Substitutions in a minibinder against a bacterial SnoaL-like protein

The starting design was a helical minibinder of 74 residues that lay across strands and neighboring loops of its target, a bacterial SnoaL-like domain-containing protein. All structures and outcomes described here were predicted by computation, and none was tested in the laboratory.

Target sequence: METTQIEAKAKEFIDALHALEQGRADDANQLAALFAQNATLRNAALDNKEAEIKGADQILRFWIEYKETLGEVFSRFHHVIASDKAAGLFWTTTGVNPAGEAVNYHGSTLLQFGSEGKIEFFRGYYDTRELVVKSDS

Starting design: MKFKFTAEELREMLEKMSPEALKEFLSELLDAGKDAYAEFRKRLYEVSPEVRKEVRQALQEVAAERIEKAKKKQ

Predicted structure:
């Protein structure tokens, strides 16, 4: 795919993520629909035993858990860098989780696209210790 | 703080608040504890997407301010 097509696909992901963040857990369905049926997802929050999620059902559940865990957050994307196969996204996520705790963290995401324009691989990079600001330490 | 407002009453109240008043209200709500915030959040999903977006923006500002204050206390 051309770089401009990859940029457009990355924007579709950003828009669907924003719809989830501004919406409800059910809005995870349209975000998950951007992923290929056999896509894989890795995230820094996964334990070292199960670093990889695979398949449409597990990816949908991941995005539902994203909304249920983070609550009222919004992700600002500072840079989007694209090649003919992949996009790098750089972001900061800020808001308040369902427990009323402040959330503010930053990171990056790798998206790799298949020939049909679906996401085949997703990996989020961030320090899990920064996900919720602690009052002590 | 106790919430007995309908979604419509909440929307009307929030629309009359300045941005500064909304942030103060939300800050007090968060200080009231997780149960108070949870009740407010249920009502938040009963209002229009436009009102919900304004409240989220104010929550993001309150969160950022609390994080900055926590860093300075270290």
């Amino acid at each position: 795919m051309e770089t401009t097509q990859i940029e457009a696909k990355a924007k579709e992901f950003i828009d669907a993520l924003h719809a989830l963040e501004q919406g409800r857990a059910d809005d995870a369905n349209q975000l998950a629909a951007l992923f290929a049926q056999n896509a894989t997802l890795r995230n820094a929050a996964l334990d070292n035993k199960e670093a990889e999620i695979k398949g449409a059902d597990q990816i949908l559940r991941f995005w539902i858990e994203y909304k249920e865990t983070l609550g009222e957050v919004f992700s600002r994307f500072h840079h989007v860098i694209a090649s003919d196969k992949a996009a790098g996204l750089f972001w900061t996520t800020t808001g308040v989780n369902p427990a009323g705790e402040a959330v503010n963290y930053h990171g990056s995401t790798l998206l790799q696209f298949g020939s049909e324009g679906k996401i085949e691989f997703f990996r989020g990079y961030y320090d899990t210790r920064e996900l919720v600001v602690k009052s002590d330490s | 703080m106790k919430f007995k407002f309908t979604a419509e009453e909440l929307r009307e109240m929030l629309e009359k608040m300045s941005p500064e008043a909304l942030k103060e209200f939300l800050s007090e709500l968060l200080d009231a504890g997780k149960d108070a915030y949870a009740e407010f959040r249920k009502r938040l999903y009963e209002v229009s997407p436009e009102v919900r977006k304004e409240v989220r923006q104010a929550l993001q500002e309150v969160a950022a301010e609390r994080i900055e204050k926590a860093k300075k206390k270290q």

The binder's Leu30, in helix 2, and Tyr37, in helix 3, covered target Val96 and the loop following it. Further along helix 3, Arg41 and Tyr45 made polar contacts with target Glu72. Helix 4 brought Arg56 and Leu59 to the same glutamate, then ran on to place Ala63 against target Gly95 and Ala102, and Ile67 against target Ala102 and Asn104.

The first mutant, Lys34Pro/Leu44Lys/Gln60Ile, underperformed the starting design in silico. Ile60 settled against target Phe74, which the glutamine had only grazed, but Lys44 made no lasting contact, and the binder's Arg41 lost its salt bridge to target Glu72. That loss may have outweighed the new packing. The starting sequence remained the working design.

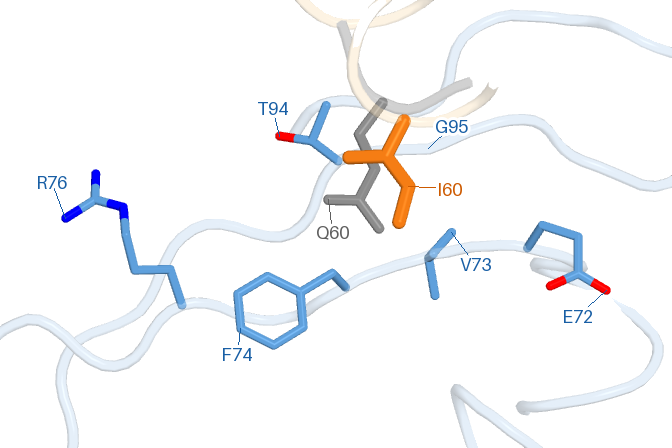
Gln60Ile is shown with the old side chain in gray, the new one in orange, and target residues, including Val73 and Phe74, in blue. In every panel, a dashed line is a polar contact in that particular model; the text counts only contacts that most of the models share.

Lys53Glu/Gln60Ile/Ile67Val, all in helix 4, produced a large predicted gain. Ile60 now rested on both Val73 and Phe74 of the target, nonpolar neighbors that plausibly suited isoleucine better than glutamine. Glu53 met target Gln22 more closely than the lysine had, and Val67 exchanged target Ala102 for Val133 while keeping Asn104. The credit could not be divided, and all three substitutions entered the working design.

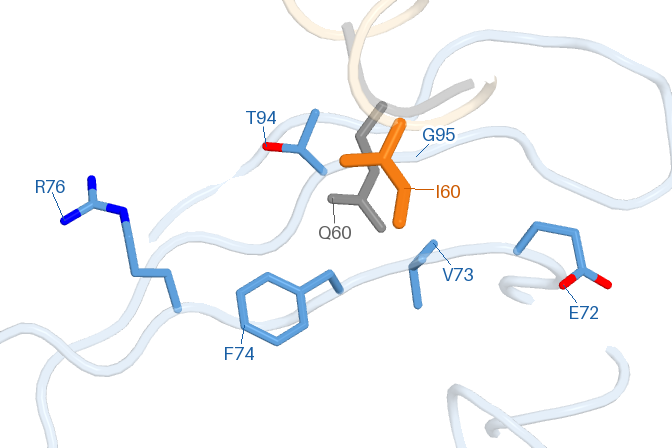
Gln60Ile is shown beside target Val73, Phe74 and Thr94.

With Leu30Val/Lys34His/Arg41Ala, the modelled interface deteriorated sharply. The binder could not be placed reliably, so only the old contacts offered clues. Alanine could not replace the salt bridge from Arg41 to target Glu72, and the shorter Val30 may have fallen short of target Val96 and Gly100.

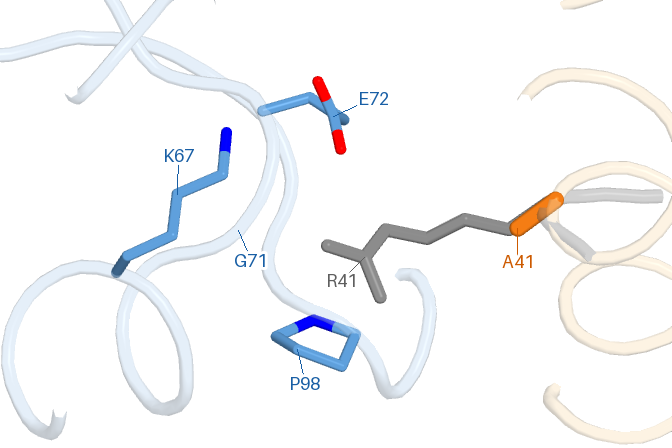
Arg41Ala, overlaid on the working design's pose, is shown near target Lys67 and Glu72.

Arg41Lys/Arg52Leu/Ala63Ser was computed to be strongly unfavorable, and no dependable arrangement of the complex emerged. Keeping a positive charge at binder position 41 and removing one near target Arg24 was evidently not enough. Lysine may have lacked arginine's reach toward target Glu72, or the serine hydroxyl may have fitted poorly against target Gly95.

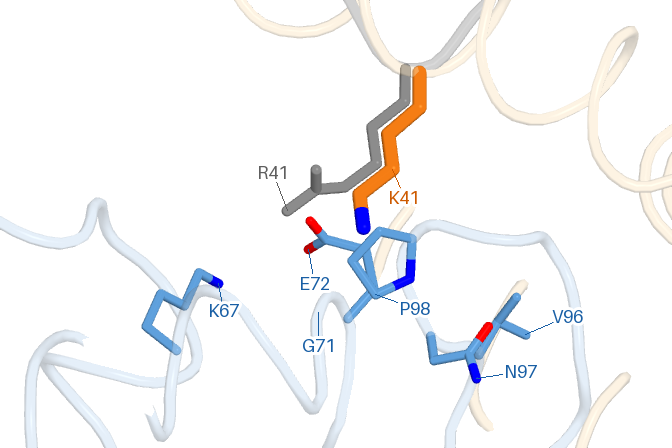
Arg41Lys is superimposed on the earlier pose beside target Lys67, Glu72 and Pro98.

The modelled interaction became much weaker with Leu30Ile/Lys34Arg/Arg52Phe, which left the binder's position uncertain. Leu30 and Lys34 had lain along the target stretch from Val96 to Gly100, where even similar side chains might fit differently. Phe52 removed a potential repulsion from target Arg24, but any benefit was hidden in the combined result.

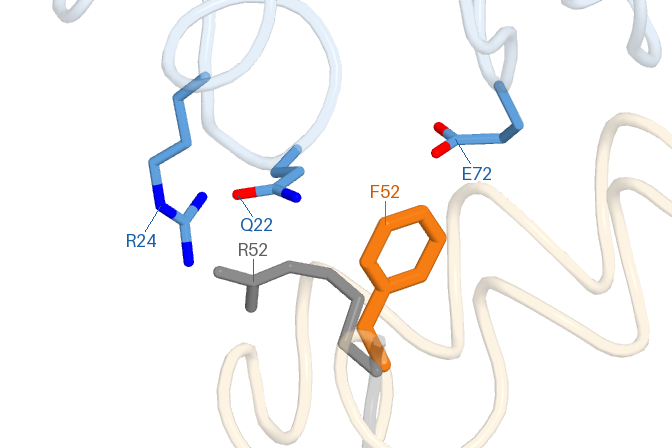
Arg52Phe, placed in the earlier pose, is shown with target Gln22, Arg24 and Glu72.

A large predicted loss followed Arg41Met/Glu53Met/Ala63Tyr, for which no trustworthy complex was obtained. Met41 had no charge to pair with target Glu72, and Met53 replaced a side chain that had leaned on target Gln22. The tyrosine ring was probably difficult to accommodate where Ala63 had approached target Gly95.

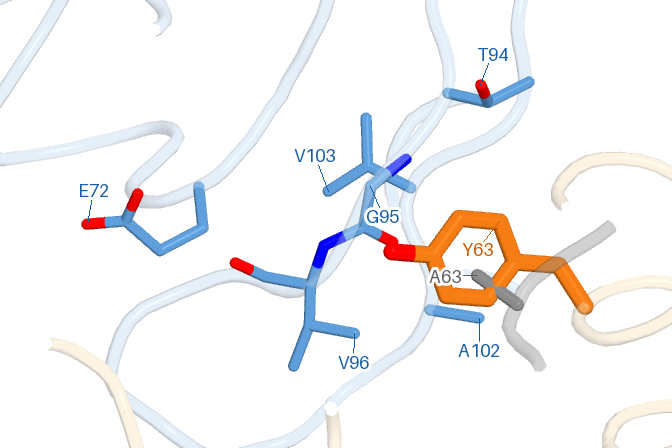
Ala63Tyr is shown among target Gly95, Val96 and Ala102.

Tyr45Gln/Ala64Leu/Val67Thr underperformed the working design in silico. Tyr45 had lain against target Arg24 and hydrogen-bonded to target Lys67 and Glu72, whereas glutamine only brushed that site. Thr67 gained a hydrogen bond to target Asn104, and Leu64 made only glancing contact. The new bond apparently did not make up for the missing tyrosine.

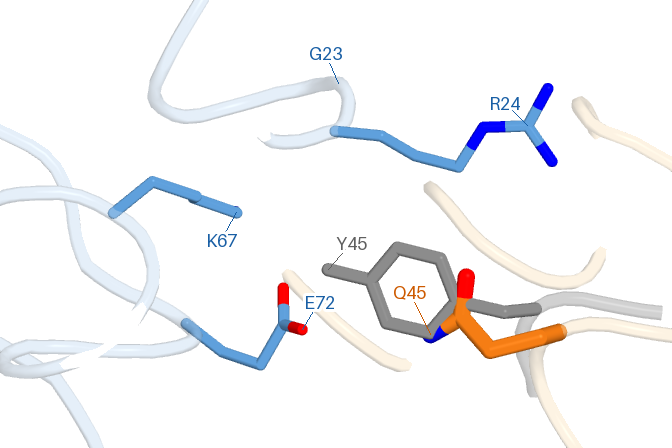
Tyr45Gln is shown with target Arg24, Lys67 and Glu72.

For Lys34Ser/Tyr45Arg/Ile60Gln, the modelled interface deteriorated greatly, and the docking became unreliable. The mutant gave up the isoleucine that had covered target Val73 and Phe74. It also put a positive charge at binder position 45, where target Arg24 and Lys67 could have repelled it despite the nearby Glu72.

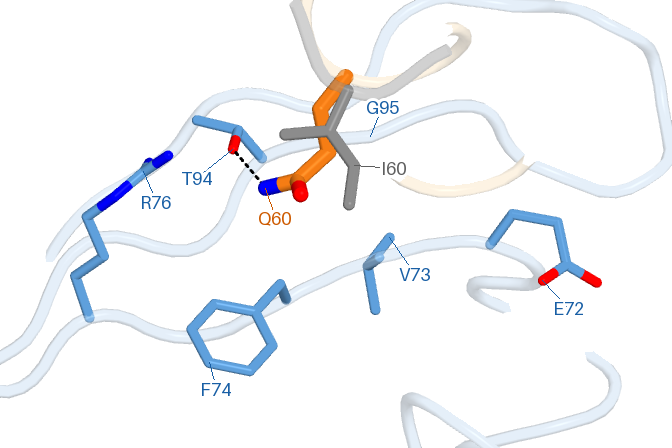
Ile60Gln is shown next to target Val73, Phe74 and Arg76.

Arg41Gly/Leu59Ile/Val67Thr was computed to be highly unfavorable and yielded no clear binding mode. Glycine removed the salt bridge to target Glu72 and may have loosened helix 3. Isoleucine branches closer to the backbone than leucine, which could have spoiled the fit of binder position 59 against target Glu72 and Val96.

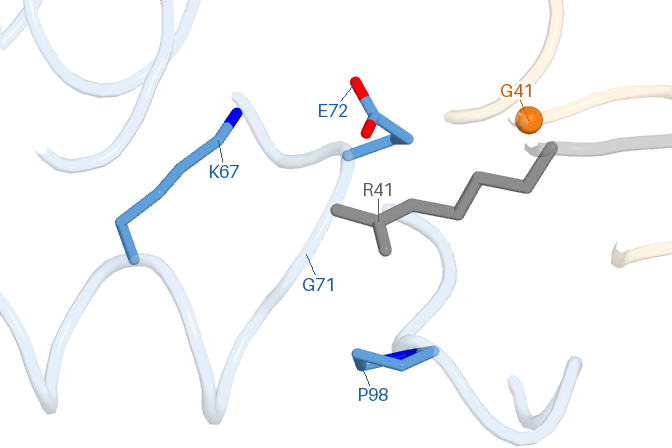
Arg41Gly is overlaid on the earlier pose near target Glu72 and Pro98.

Leu30Tyr/Arg41His/Tyr45Glu made the modelled interaction far weaker. The new contacts could not be established, but the charges suggested a reason: target Glu72 would have lost an arginine partner and faced another carboxylate in place of a hydrogen-bonding tyrosine. The binder's Tyr30 also added bulk where leucine had met target Val96.

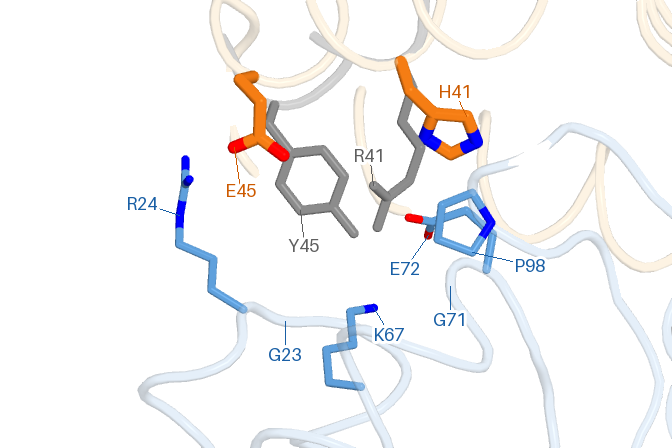
Tyr45Glu and Arg41His, set in the earlier pose, are shown with target Arg24, Lys67 and Glu72.

With Val47Leu/Arg56His/Lys72Arg, the modelled interface improved. The binder's Arg56 had formed a salt bridge with target Glu72, but close to the like charge of target Lys67. His56 hydrogen-bonded to that glutamate instead, kept the bond to the backbone of target Val73, and added packing against that valine. A mostly neutral ring may have suited this patch of mixed charge better. Binder positions 47 and 72 had no persistent target contact before or after, making histidine the likeliest contributor, though it was not tested alone. All three substitutions were carried forward.

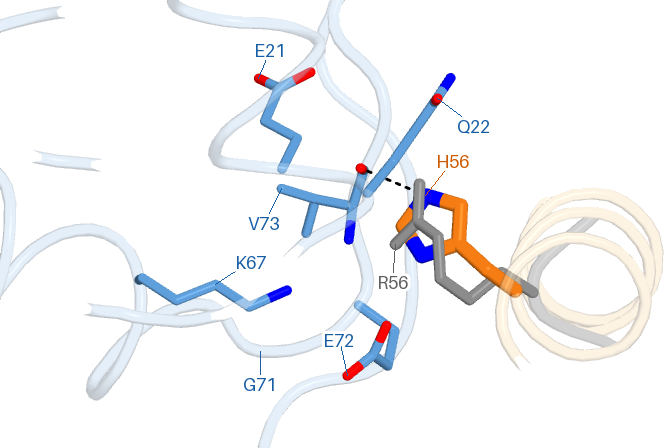
Arg56His is shown among target Gln22, Lys67, Glu72 and Val73.

Leu30Ser/Tyr45Gln/Ala64His underperformed the new working design by a wide margin in silico. Ser30 no longer reached target Val96, and Gln45 kept a backbone hydrogen bond to target Arg24 but lost the packing there and the bond to target Glu72. New contacts, including His64 against target Thr94 and a salt bridge from binder Lys73 to target Asp136, seemed to be poor compensation.

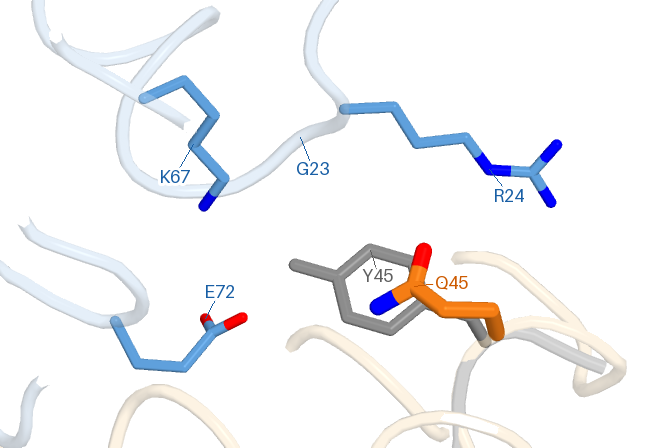
Tyr45Gln is shown beside target Gly23, Arg24 and Glu72.

Tyr37Asp/Tyr45Glu/Ala70Met brought a large predicted loss, with no credible placement of the binder. Both tyrosines of helix 3 became acids, presumably uncovering target Val96 and Pro98 and setting a negative charge near target Glu72. The binder's Ala70 had only skimmed the target, so its contacts explained little.

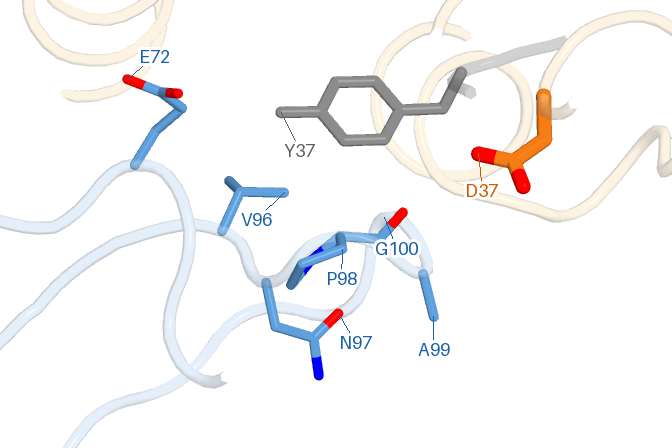
Tyr37Asp is superimposed on the earlier pose with target Val96, Pro98 and Gly100.

The modelled interface deteriorated severely with Arg52Tyr/Ala63Leu/Ala64Leu, and the binder's orientation was unresolved. As with the earlier serine and tyrosine, anything larger than alanine at binder position 63 may have crowded target Gly95. That remained an inference, since other substitutions accompanied each of them.

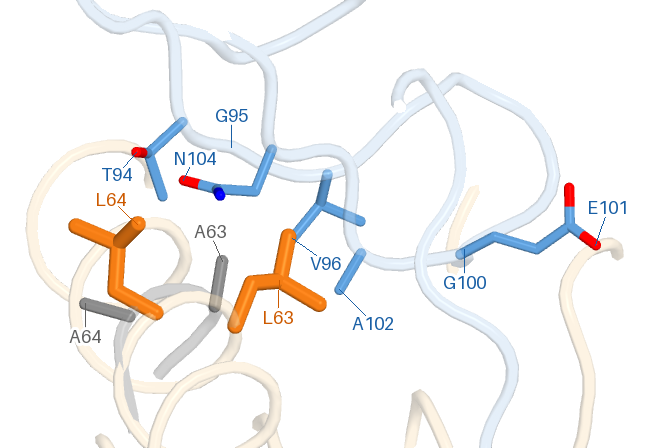
Ala63Leu and Ala64Leu, placed in the earlier pose, are shown near target Thr94, Gly95 and Ala102.

Tyr37Ser/Tyr45Trp/Leu59Ile was computed to be very unfavorable and gave no reliable geometry. Ser37 was probably too small to cover the target loop around Pro98. Trp45 remained aromatic but lacked the hydroxyl suited to bonding with target Glu72, while Ile59 again altered a side chain that had touched target Val96.

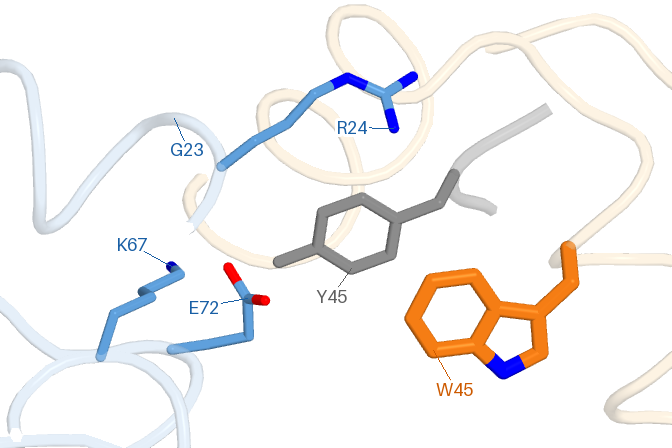
Tyr45Trp is overlaid on the earlier pose beside target Arg24, Lys67 and Glu72.

Tyr37Thr/His56Phe/Arg72Pro left the modelled interaction much weaker and the complex poorly defined. Phenylalanine could not reproduce the histidine side chain's hydrogen bonding around target Glu72 and Val73, and Thr37 lacked the ring that had covered target Pro98. Proline at binder position 72 may also have disturbed the end of helix 4.

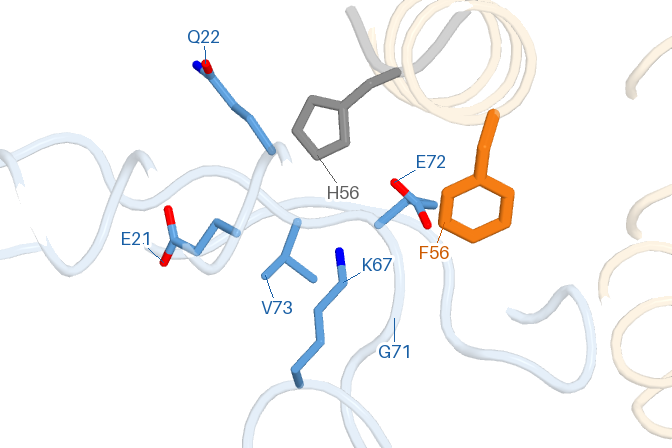
His56Phe, set in the earlier pose, is shown with target Gln22, Glu72 and Val73.

Leu30Met/Lys34Pro/Glu54Val gave a predicted gain and became the working design. The longer, flexible Met30 kept the leucine's contacts with target Val96 and Gly100 and extended to target Ala102, which the binder's Arg66 now met too. Pro34 lay against target Ala99 as lysine had, and Val54, like the glutamate, had no regular target contact. Broader packing was a plausible explanation. Pro34 had also appeared in an unfavorable mutant, so its own effect remained unclear.

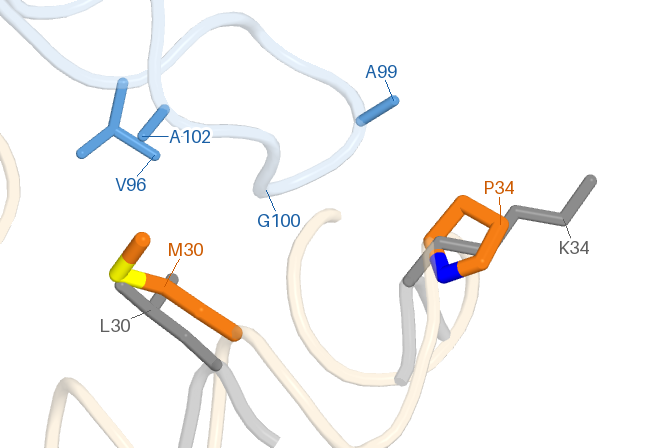
Leu30Met and Lys34Pro are shown with target Val96, Ala99, Gly100 and Ala102.

The best design overall thus combined Lys53Glu/Gln60Ile/Ile67Val, Val47Leu/Arg56His/Lys72Arg and Leu30Met/Lys34Pro/Glu54Val. It far outperformed the starting design in silico, and its interface was predicted with confidence.

Final design: MKFKFTAEELREMLEKMSPEALKEFLSELMDAGPDAYAEFRKRLYELSPEVREVVHQALIEVAAERVEKAKRKQ

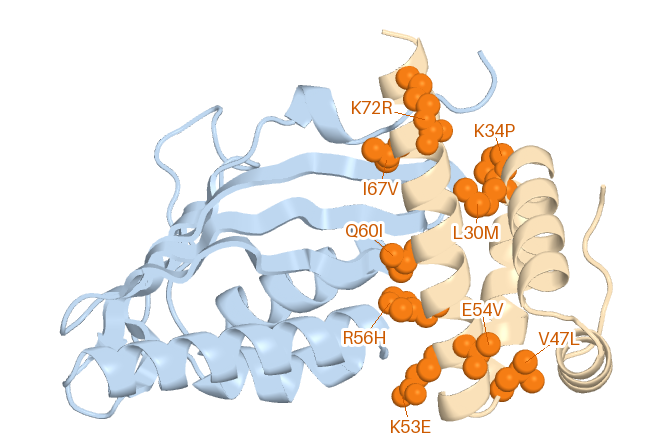
The final complex is shown with the target in pale blue, the binder in pale orange, and side chains that differ from the start as orange spheres.

Taken together, the predictions favored a binder that surrounded target Glu72 with complementary partners: arginine at position 41 for a salt bridge, and tyrosine at 45 and histidine at 56 for both hydrogen bonding and packing. Around this polar center they favored nonpolar coverage, with the binder's Met30, Tyr37 and Leu59 on target Val96 and its surroundings, and Ile60 on target Val73 and Phe74. Further along helix 4, the preferred combination had a small alanine at 63 against target Gly95 and a compact valine at 67 beside target Asn104.

The predictions disfavored mutants that replaced the binder's Arg41, Tyr37 or Tyr45, put an acid at position 45, enlarged Ala63, shortened residue 30 or removed side-chain hydrogen bonding at 56. Extra contacts at the edge did not rescue losses at the center. Because substitutions always came in groups, these preferences were better supported as a pattern than as rules for single residues.